Nanobody swaps against a DUF1416 domain-containing protein

The target is a DUF1416 domain-containing protein from Streptosporangiales: MSQGCGAPAQTVTLPVGVDLSSQAIIQGVVTGTGGTAYARLLDRTGEFAGEVVVSDEGVFRFFAAPGRWTVRIIAAGGVTRDVEVEAKLGEVTQVSIDL

The starting nanobody, numbered sequentially along its chain, is: EVQLQASGGGLVQPGGSLRLSCAASGIIFRLYFMSWYRQAPGKQREVVATITDTGFPLYQDSVEGRFTISRDMAKNTVYLQMNSLKPEDTAVYFCNAKGQGPNTENYWGQGTQVTVSS

Folding the sequences together gives this model.
């Protein structure tokens, strides 16, 4: 079978053409999940803002407004880890999370 | 009182399918992560799949693509559809309900035996 998977996996490198001057990016690498995982983004009041699948390579990325956010990693069994981050316009904020 | 009633186990041949059910009572179902765990003889209990409060399914590596967790909010029931079963899936399967965040309730049901044998 040809390699006909759907959407490309997220990687630590940004897609070509991303304009960082107007964006704040939070991305990271997750290890220790033992399976599939997702990242939930919570705003500074603790409210849900979004969630993305952690890729097979363990990578997640959010495009967010500048400011304080919480990234919650969630894995099977309800295992969670919260990390607070500060997103800044024109920057990629990197996190590494080991469950 | 919180009760989690698991059912649907049985004996199947490799490549076969089973569907497990877990009916929950005594909790506000939509507020909990619901999980299936399994324990084979001589092994530690391990998570198989979880469905979150937002309905997001999560799987252990060894079952991804073969097992599907789902829920019926009207029946307060979580399901595990197990396809392409292998002998290594043989275990007692347990239903679990866990509240979000640290230091929350963690409830276990009785196990149901799944045996995959040719």
């Amino acid at each position: 079978m040809s390699q006909g998977c759907g959407a490309p996996a997220q990687t630590v490198t940004l897609p070509v053409g991303v304009d960082l001057s107007s964006q704040a990016i939070i991305q990271g690498v997750v290890t220790g999940t033992g399976g599939t995982a997702y990242a939930r983004l919570l705003d500074r009041t603790g409210e849900f803002a979004g969630e993305v699948v952690v890729s097979d390579e363990g990578v997640f990325r959010f495009f967010a407004a500048p400011g304080r956010w919480t990234v919650r990693i969630i894995a099977a069994g309800g295992v969670t880890r919260d990390v607070e981050v500060e997103a800044k316009l024109g920057e990629v904020t990197q996190v590494s999370i080991d469950l | 009182e919180v009760q989690l009633q698991a059912s649907g186990g049985g004996l199947v041949q490799p490549g076969g399918s089973l569907r497990l059910s877990c009916a929950a009572s005594g909790i506000i179902f939509r507020l909990y992560f619901m999980s299936w765990y399994r324990q084979a003889p001589g092994k530690q209990r391990e998570v198989v799949a979880t469905i979150t409060d937002t309905g997001f399914p999560l799987y252990q590596d060894s079952v991804e693509g073969r097992f599907t967790i789902s829920r019926d909010m009207a029946k307060n029931t979580v399901y595990l559809q197990m396809n392409s079963l292998k002998p290594e899936d043989t275990a007692v399967y347990f239903c679990n309900a866990k509240g979000q965040g640290p230091n929350t309730e963690n409830y276990w049901g009785q196990g149901t035996q799944v045996t995959v044998s040719s």

Nothing here rests on measurement; every structure and every effect on binding is predicted.

Is binding lost when the nanobody takes T52V and L58F?

Prediction: Yes, modelled binding declines, and the starting design remains the current lead. In the binder's CDR2, Leu58 nestles against target Ala37, Tyr38, Ile74, Ala75 and Ala76, while Thr52 only grazes target Arg40 and Ile74. The variant has no reliable placement on the target. A rigid ring may fit leucine's niche poorly, but the two swaps cannot be separated here.

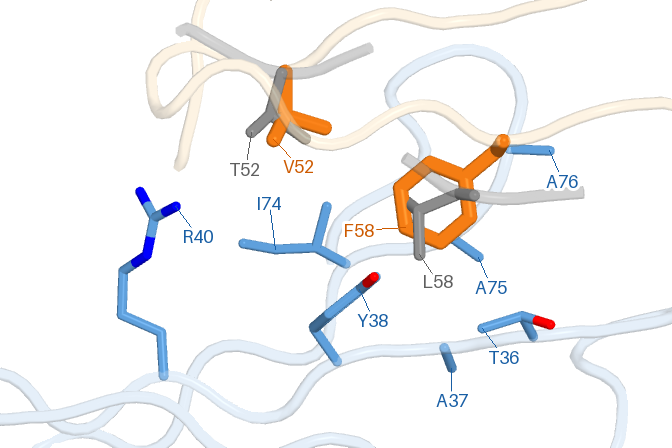
L58F and T52V, with old side chains in gray, new ones in orange, and target residues including Tyr38, Arg40 and Ile74 in blue. The close-ups each come from a single predicted structure, whose polar contacts are dashed; the text follows the consensus of the predictions, so the two can differ.

Does the S35D and T50M variant enhance binding to the target?

Prediction: No, it reduces computed binding. Binder Thr50 rests on target Ala76 and hydrogen bonds to the target's Gly77 backbone, which binder Ser35 in CDR1 just brushes. The new arrangement is uncertain, but methionine lacks threonine's hydroxyl, and aspartate may bring an unpaired charge to the interface.

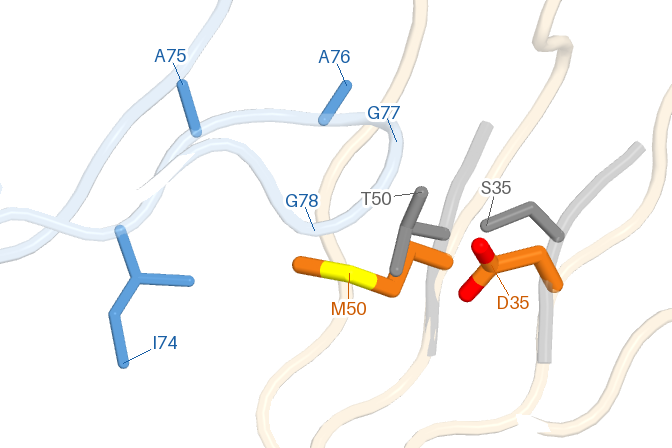
T50M and S35D beside the target stretch from Ile74 to Gly78.

Up, down or flat: how do L58R and Q100N affect binding?

Prediction: Down, by a lot. Arginine puts a charge where binder Leu58 meets a largely nonpolar patch, and asparagine shortens the CDR3 side chain that hydrogen bonds to target Arg40. Either could hurt, though there is no dependable complex to show which.

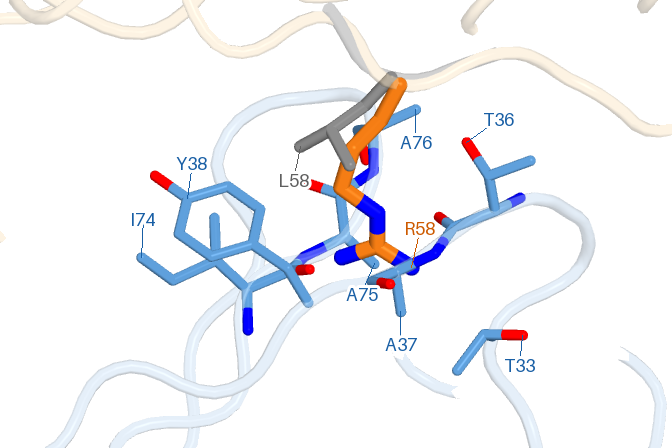
L58R overlaid on the current lead's pose, near target Tyr38, Ile74 and Ala76.

Is the F56G and P57L variant predicted to improve on the current lead?

Prediction: Yes, it is an improvement, and both swaps carry forward. Binder Phe56 lies against target Tyr38 and Glu51, whereas glycine only skims Tyr38. Next door, a proline in faint contact with target Thr36 gives way to a leucine whose backbone hydrogen bonds to target Tyr38. Binder Lys98 also gains a hydrogen bond to the target's Gly77 backbone. A more flexible CDR2 may settle well enough to outweigh the lost aromatic packing.

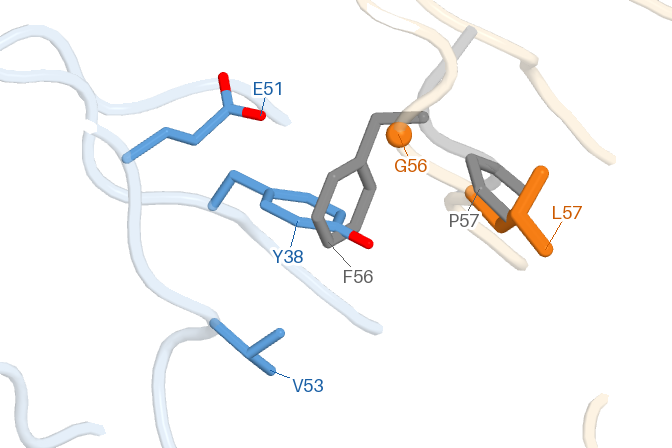
F56G and P57L with target Tyr38, Glu51 and Val53.

Should F33L and T54R go into the affinity-maturation round?

Prediction: No, they are expected to undermine binding severely. Binder Phe33 covers target Ile74 and Gly78, and binder Thr54 hydrogen bonds to target Arg40 and Glu51. The variant's contacts are unresolved, but leucine gives up a flat ring, and the new arginine may be repelled by target Arg40.

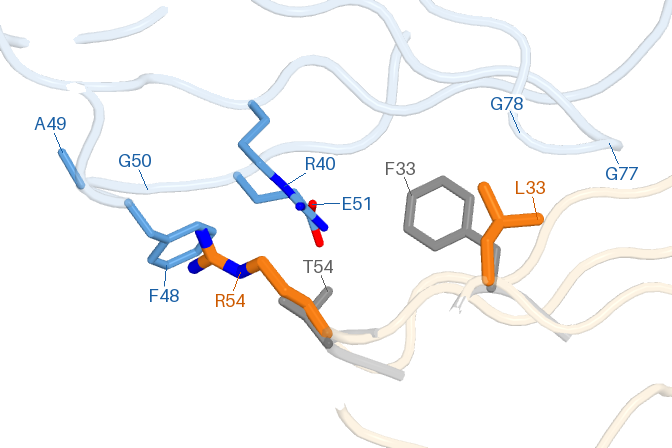
T54R and F33L overlaid on the current lead's pose, near target Arg40, Glu51 and Gly78.

Is binding lost with D53E and L58Y?

Prediction: Yes, modelled binding declines sharply, and no trustworthy complex emerges. Binder Asp53 forms a salt bridge with target Arg40; glutamate keeps the charge but may overshoot. Tyrosine adds bulk and a hydroxyl at the binder's Leu58 site, which in the current lead also takes in target Thr36.

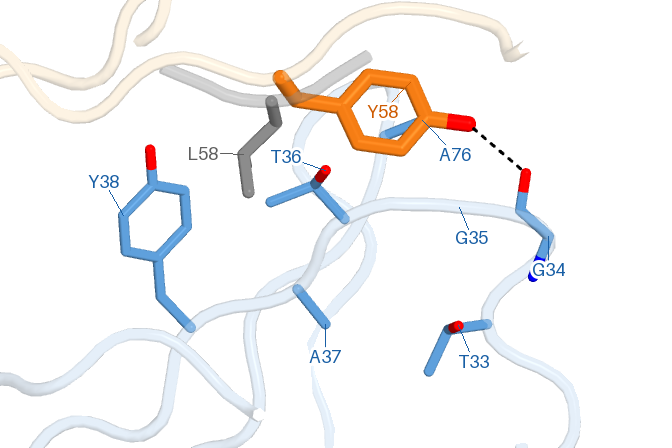
L58Y with target Thr36, Ala37, Tyr38 and Ala76.

Does the Q100H and P102R variant enhance binding?

Prediction: Yes, it enhances computed binding and becomes the current lead. By now binder Gln100 only grazes target Arg40 and Arg72, and histidine makes no lasting contact in its place. Neither proline nor arginine at binder position 102 engages the target steadily. The contacts do not explain this gain in CDR3.

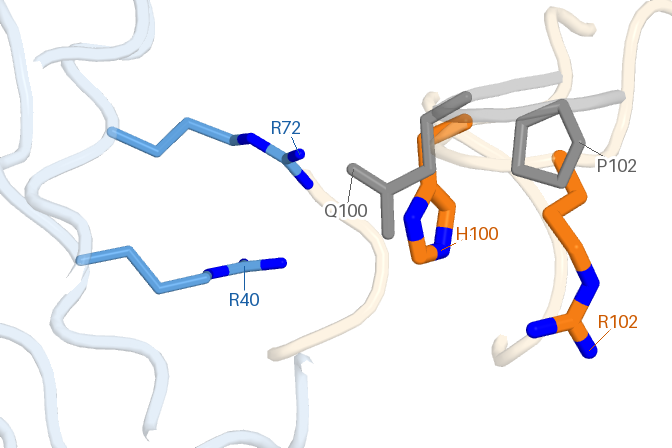
Q100H and P102R with target Arg40 and Arg72.

Up, down or flat: what do T52V and L57G do to binding?

Prediction: Up, by a wide margin, making this variant the current lead. Binder Thr52 hardly reaches target Arg40 and Ile74, but valine, with a methyl in place of the hydroxyl, packs against target Tyr38. Binder Gly57 keeps the backbone hydrogen bond to that tyrosine. Nonpolar packing and a more pliable loop may work together here. Since T52V also appears in the losing pair with L58F, its value may depend on its partner, and neither swap earns sole credit.

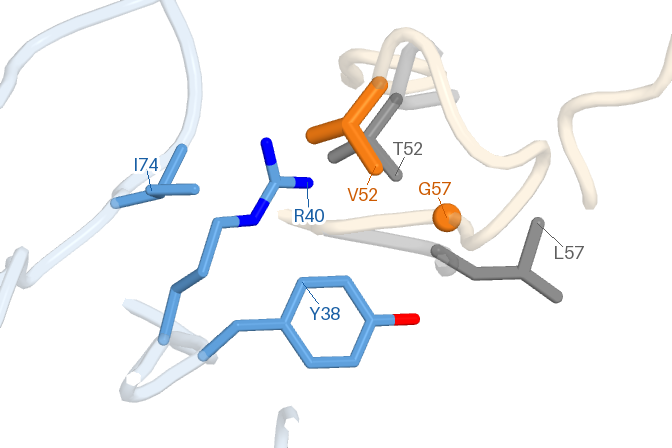
T52V and L57G with target Tyr38, Arg40 and Ile74.

Would the F33L and K98T variant be an improvement on the current lead?

Prediction: No, it is a long step backward, with no clear docking position. The binder gives up the Phe33 ring over target Ile74 and Gly78, along with the Lys98 amine that reaches the target's Gly77 backbone. Threonine is probably too short to replace that bond.

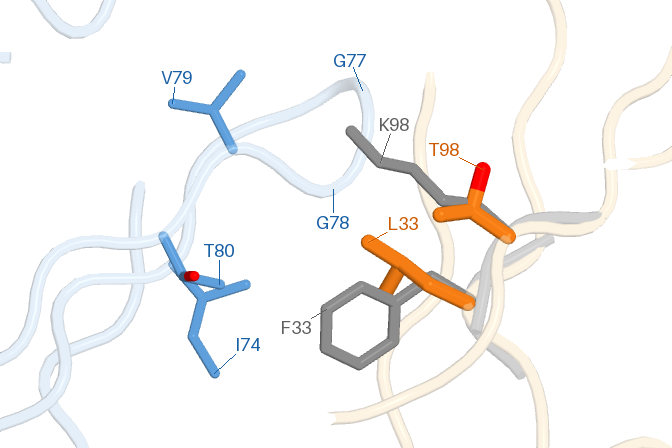
F33L and K98T overlaid on the current lead's pose, near target Ile74, Gly77 and Gly78.

Do F33T and T54Q belong in the affinity-maturation round?

Prediction: No, they seem to weaken binding greatly. A small, polar threonine is unlikely to cover target Ile74 and Gly78 as binder Phe33 does. Glutamine may be too long to reproduce the hydrogen bond from binder Thr54 to target Glu51. Both are inferences, as the variant's placement is uncertain.

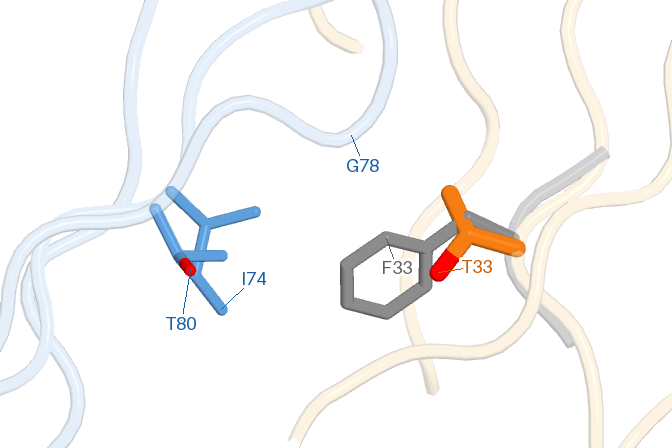
F33T overlaid on the current lead's pose, near target Ile74, Gly78 and Thr80.

Is binding lost with T50P and G57Y?

Prediction: Yes, expected binding falls steeply, and the new contacts cannot be assigned. Proline removes the hydroxyl that binder Thr50 offers the target's Gly77 backbone and may distort the binder's strand. Tyrosine could crowd the place where the binder's Gly57 backbone bonds to target Tyr38.

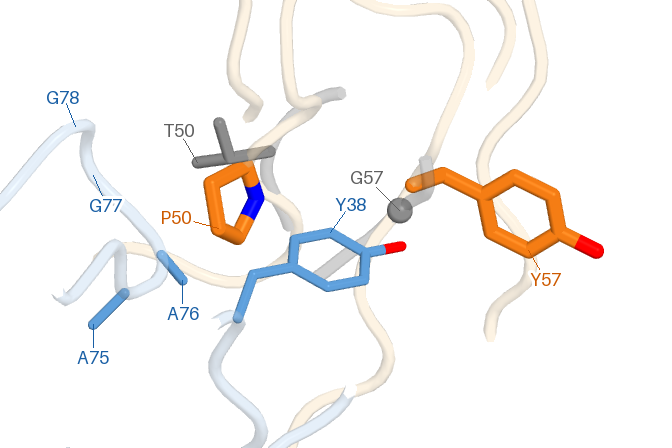
G57Y and T50P overlaid on the current lead's pose, near target Tyr38, Ala76 and Gly77.

Does the S35Y and G57M variant strengthen binding?

Prediction: No, it greatly reduces modelled binding. Both swaps enlarge small binder residues, Ser35 at the edge of target Gly77 and Gly57 beside target Tyr38. Crowding or lost backbone freedom is plausible, although no reliable structure confirms either.

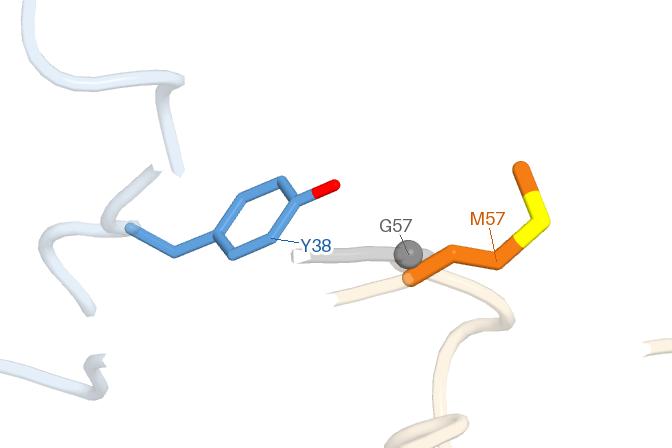
G57M with target Tyr38.

Up, down or flat: where does binding go with S35L and G57V?

Prediction: Far down. Binder Leu35 presses on target Gly77, which serine only brushes, Val57 keeps the backbone bond to target Tyr38, and Lys98 gains packing on target Gly78. However, binder Val47 and Thr50 both lose their packing on target Ala76, and binder Val52 comes off Tyr38. The larger side chains appear to shift the interface, adding some contacts at the expense of more useful ones.

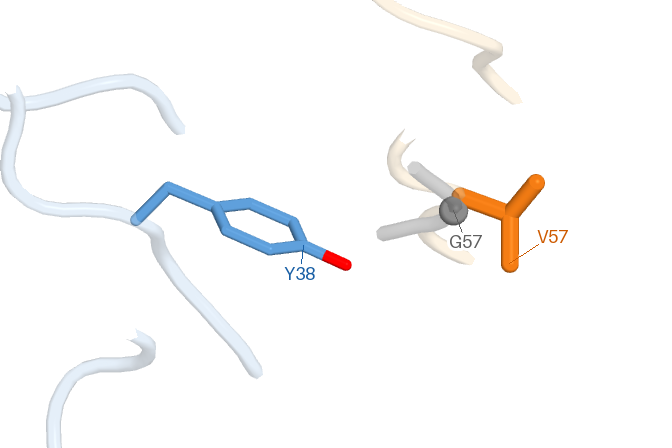
G57V with target Tyr38.

Is the G57P and K98N variant predicted to be better than the current lead?

Prediction: No, it is a major setback, and its bound arrangement is unclear. Proline stiffens the backbone and removes its amide hydrogen, which could break the bond from binder position 57 to target Tyr38. Asparagine probably lacks the reach of binder Lys98 toward target Gly77.

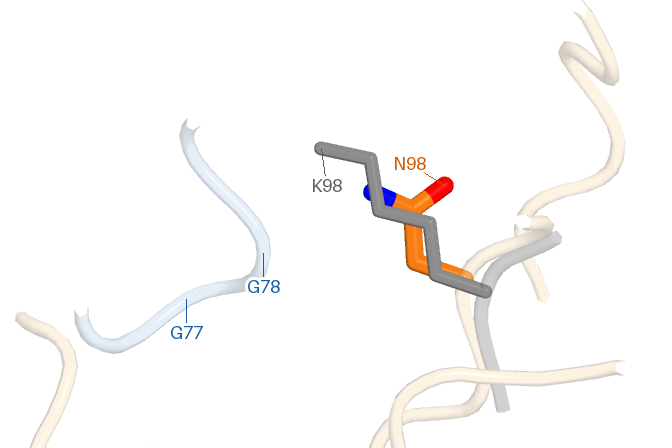
K98N with target Gly77 and Gly78.

Should D53E and L58Y, now applied to the current lead, go into affinity maturation?

Prediction: No, they again seem to undermine binding badly, leaving no convincing complex. The salt bridge from binder Asp53 to target Arg40 and the broad packing of binder Leu58 are still at stake. The intervening swaps evidently do not make this pair tolerable.

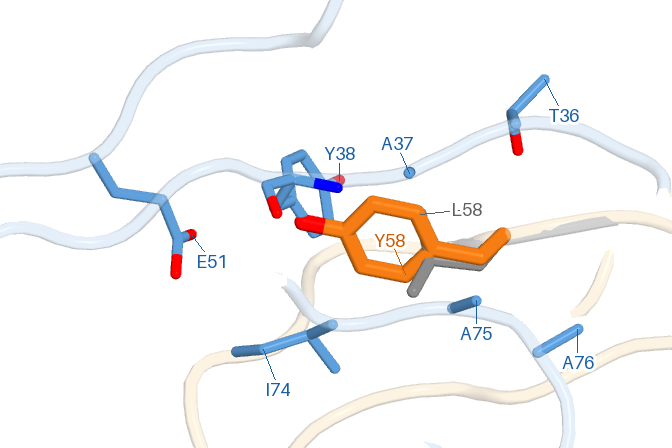
L58Y overlaid on the current lead's pose, near target Tyr38, Glu51 and Ile74.

Is binding lost with T50I and G101E?

Prediction: Yes, computed binding drops heavily, and the variant cannot be placed reliably. Isoleucine is branched like binder Thr50, but its side chain cannot hydrogen bond to target Gly77. Binder Gly101 lightly touches target Arg72, so glutamate there might attract that arginine, yet any such benefit fails to rescue the pair.

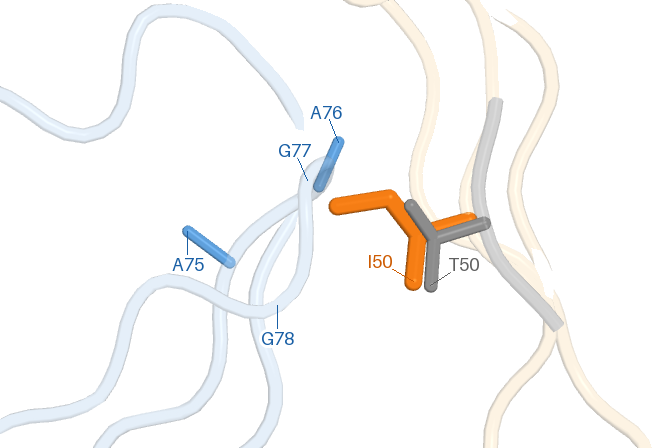
T50I overlaid on the current lead's pose, beside target Ala75 to Gly78.

Does the L58F and K98S variant enhance binding?

Prediction: No, it sharply reduces expected binding. The new contacts are uncertain, but phenylalanine may sit awkwardly where binder Leu58 lies between the target's Thr36 to Tyr38 and Ile74 to Ala76 segments. Serine likely falls short of the target Gly77 backbone that binder Lys98 reaches.

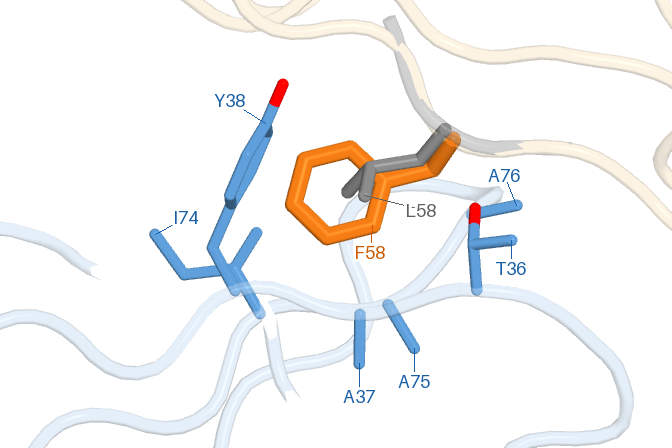
L58F overlaid on the current lead's pose, near target Thr36, Tyr38 and Ile74.

Up, down or flat: how do G56Q and K98R affect binding?

Prediction: Down, and steeply. Binder Gln56 packs against target Tyr38 where glycine only skims it, but binder Gly57 loses its backbone bond to that residue. Binder Arg98 keeps lysine's charge yet trades the hydrogen bond to target Gly77 for a glancing touch. The lost bonds seem to matter more than the added packing.

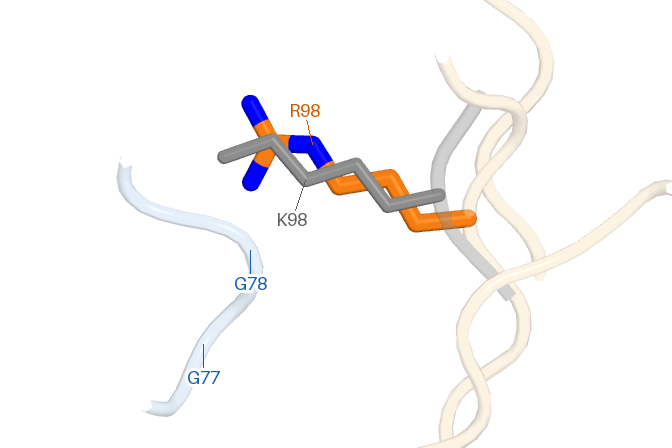
K98R with target Gly77 and Gly78.

Would T50S and L58F improve on the current lead?

Prediction: No, they are a large step backward, with no dependable placement. Serine keeps the hydroxyl of binder Thr50 but drops a methyl that may help it rest on target Ala76. Phenylalanine again replaces the well-nested binder Leu58, so serine's own effect is unknown.

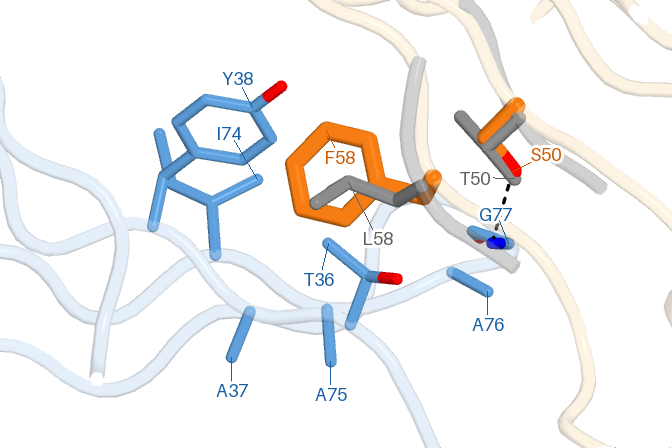
L58F and T50S with target Tyr38, Ile74, Ala76 and Gly77.

The best design overall carries T52V, F56G, P57G (by way of leucine), Q100H and P102R. It is predicted to bind far better than the start, with a confidently modelled interface. Its sequence is: EVQLQASGGGLVQPGGSLRLSCAASGIIFRLYFMSWYRQAPGKQREVVATIVDTGGGLYQDSVEGRFTISRDMAKNTVYLQMNSLKPEDTAVYFCNAKGHGRNTENYWGQGTQVTVSS

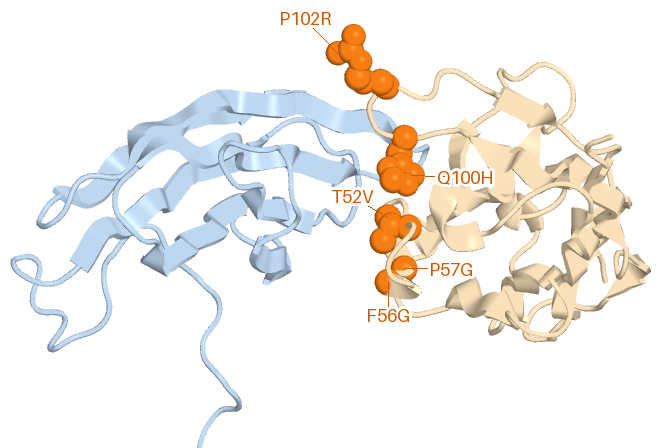
The whole final complex, with the target in pale blue, the binder in pale orange and side chains that differ from the start as orange spheres.

The predictions favor a binder whose CDR2 fits closely around target Tyr38, with a compact nonpolar Val52, glycines at 56 and 57, and a backbone hydrogen bond from Gly57. Binder Leu58 spans both neighboring target segments. Polar contacts flank this core: binder Asp53 pairs with target Arg40, Thr54 bonds to target Glu51, and the backbones of Tyr59 and Asp61 bond to those of target Thr36 and Gly34, respectively. Binder Glu64 also leans on target Thr36, though it sits near the like charge of target Asp56.

Along the target's Ile74 to Gly78 stretch, the predictions favor an aromatic Phe33, a nonpolar Val47 and a small Ser35 on the binder, whose Tyr37, Thr50 and Lys98 all hydrogen bond to the target's Gly77 backbone. Binder His100 and Arg102 are favored as a pair, without any steady contact to explain it.

The predictions disfavor binders with a ring or charge at 58, renewed bulk at 56 or 57, larger residues at 35, 53 or 54, or replacements for Phe33, Thr50 or Lys98. Because the swaps come in pairs, each single-position warning is an inference. Together they suggest that this target rewards close fit and well-placed hydrogen bonds more than added side-chain size.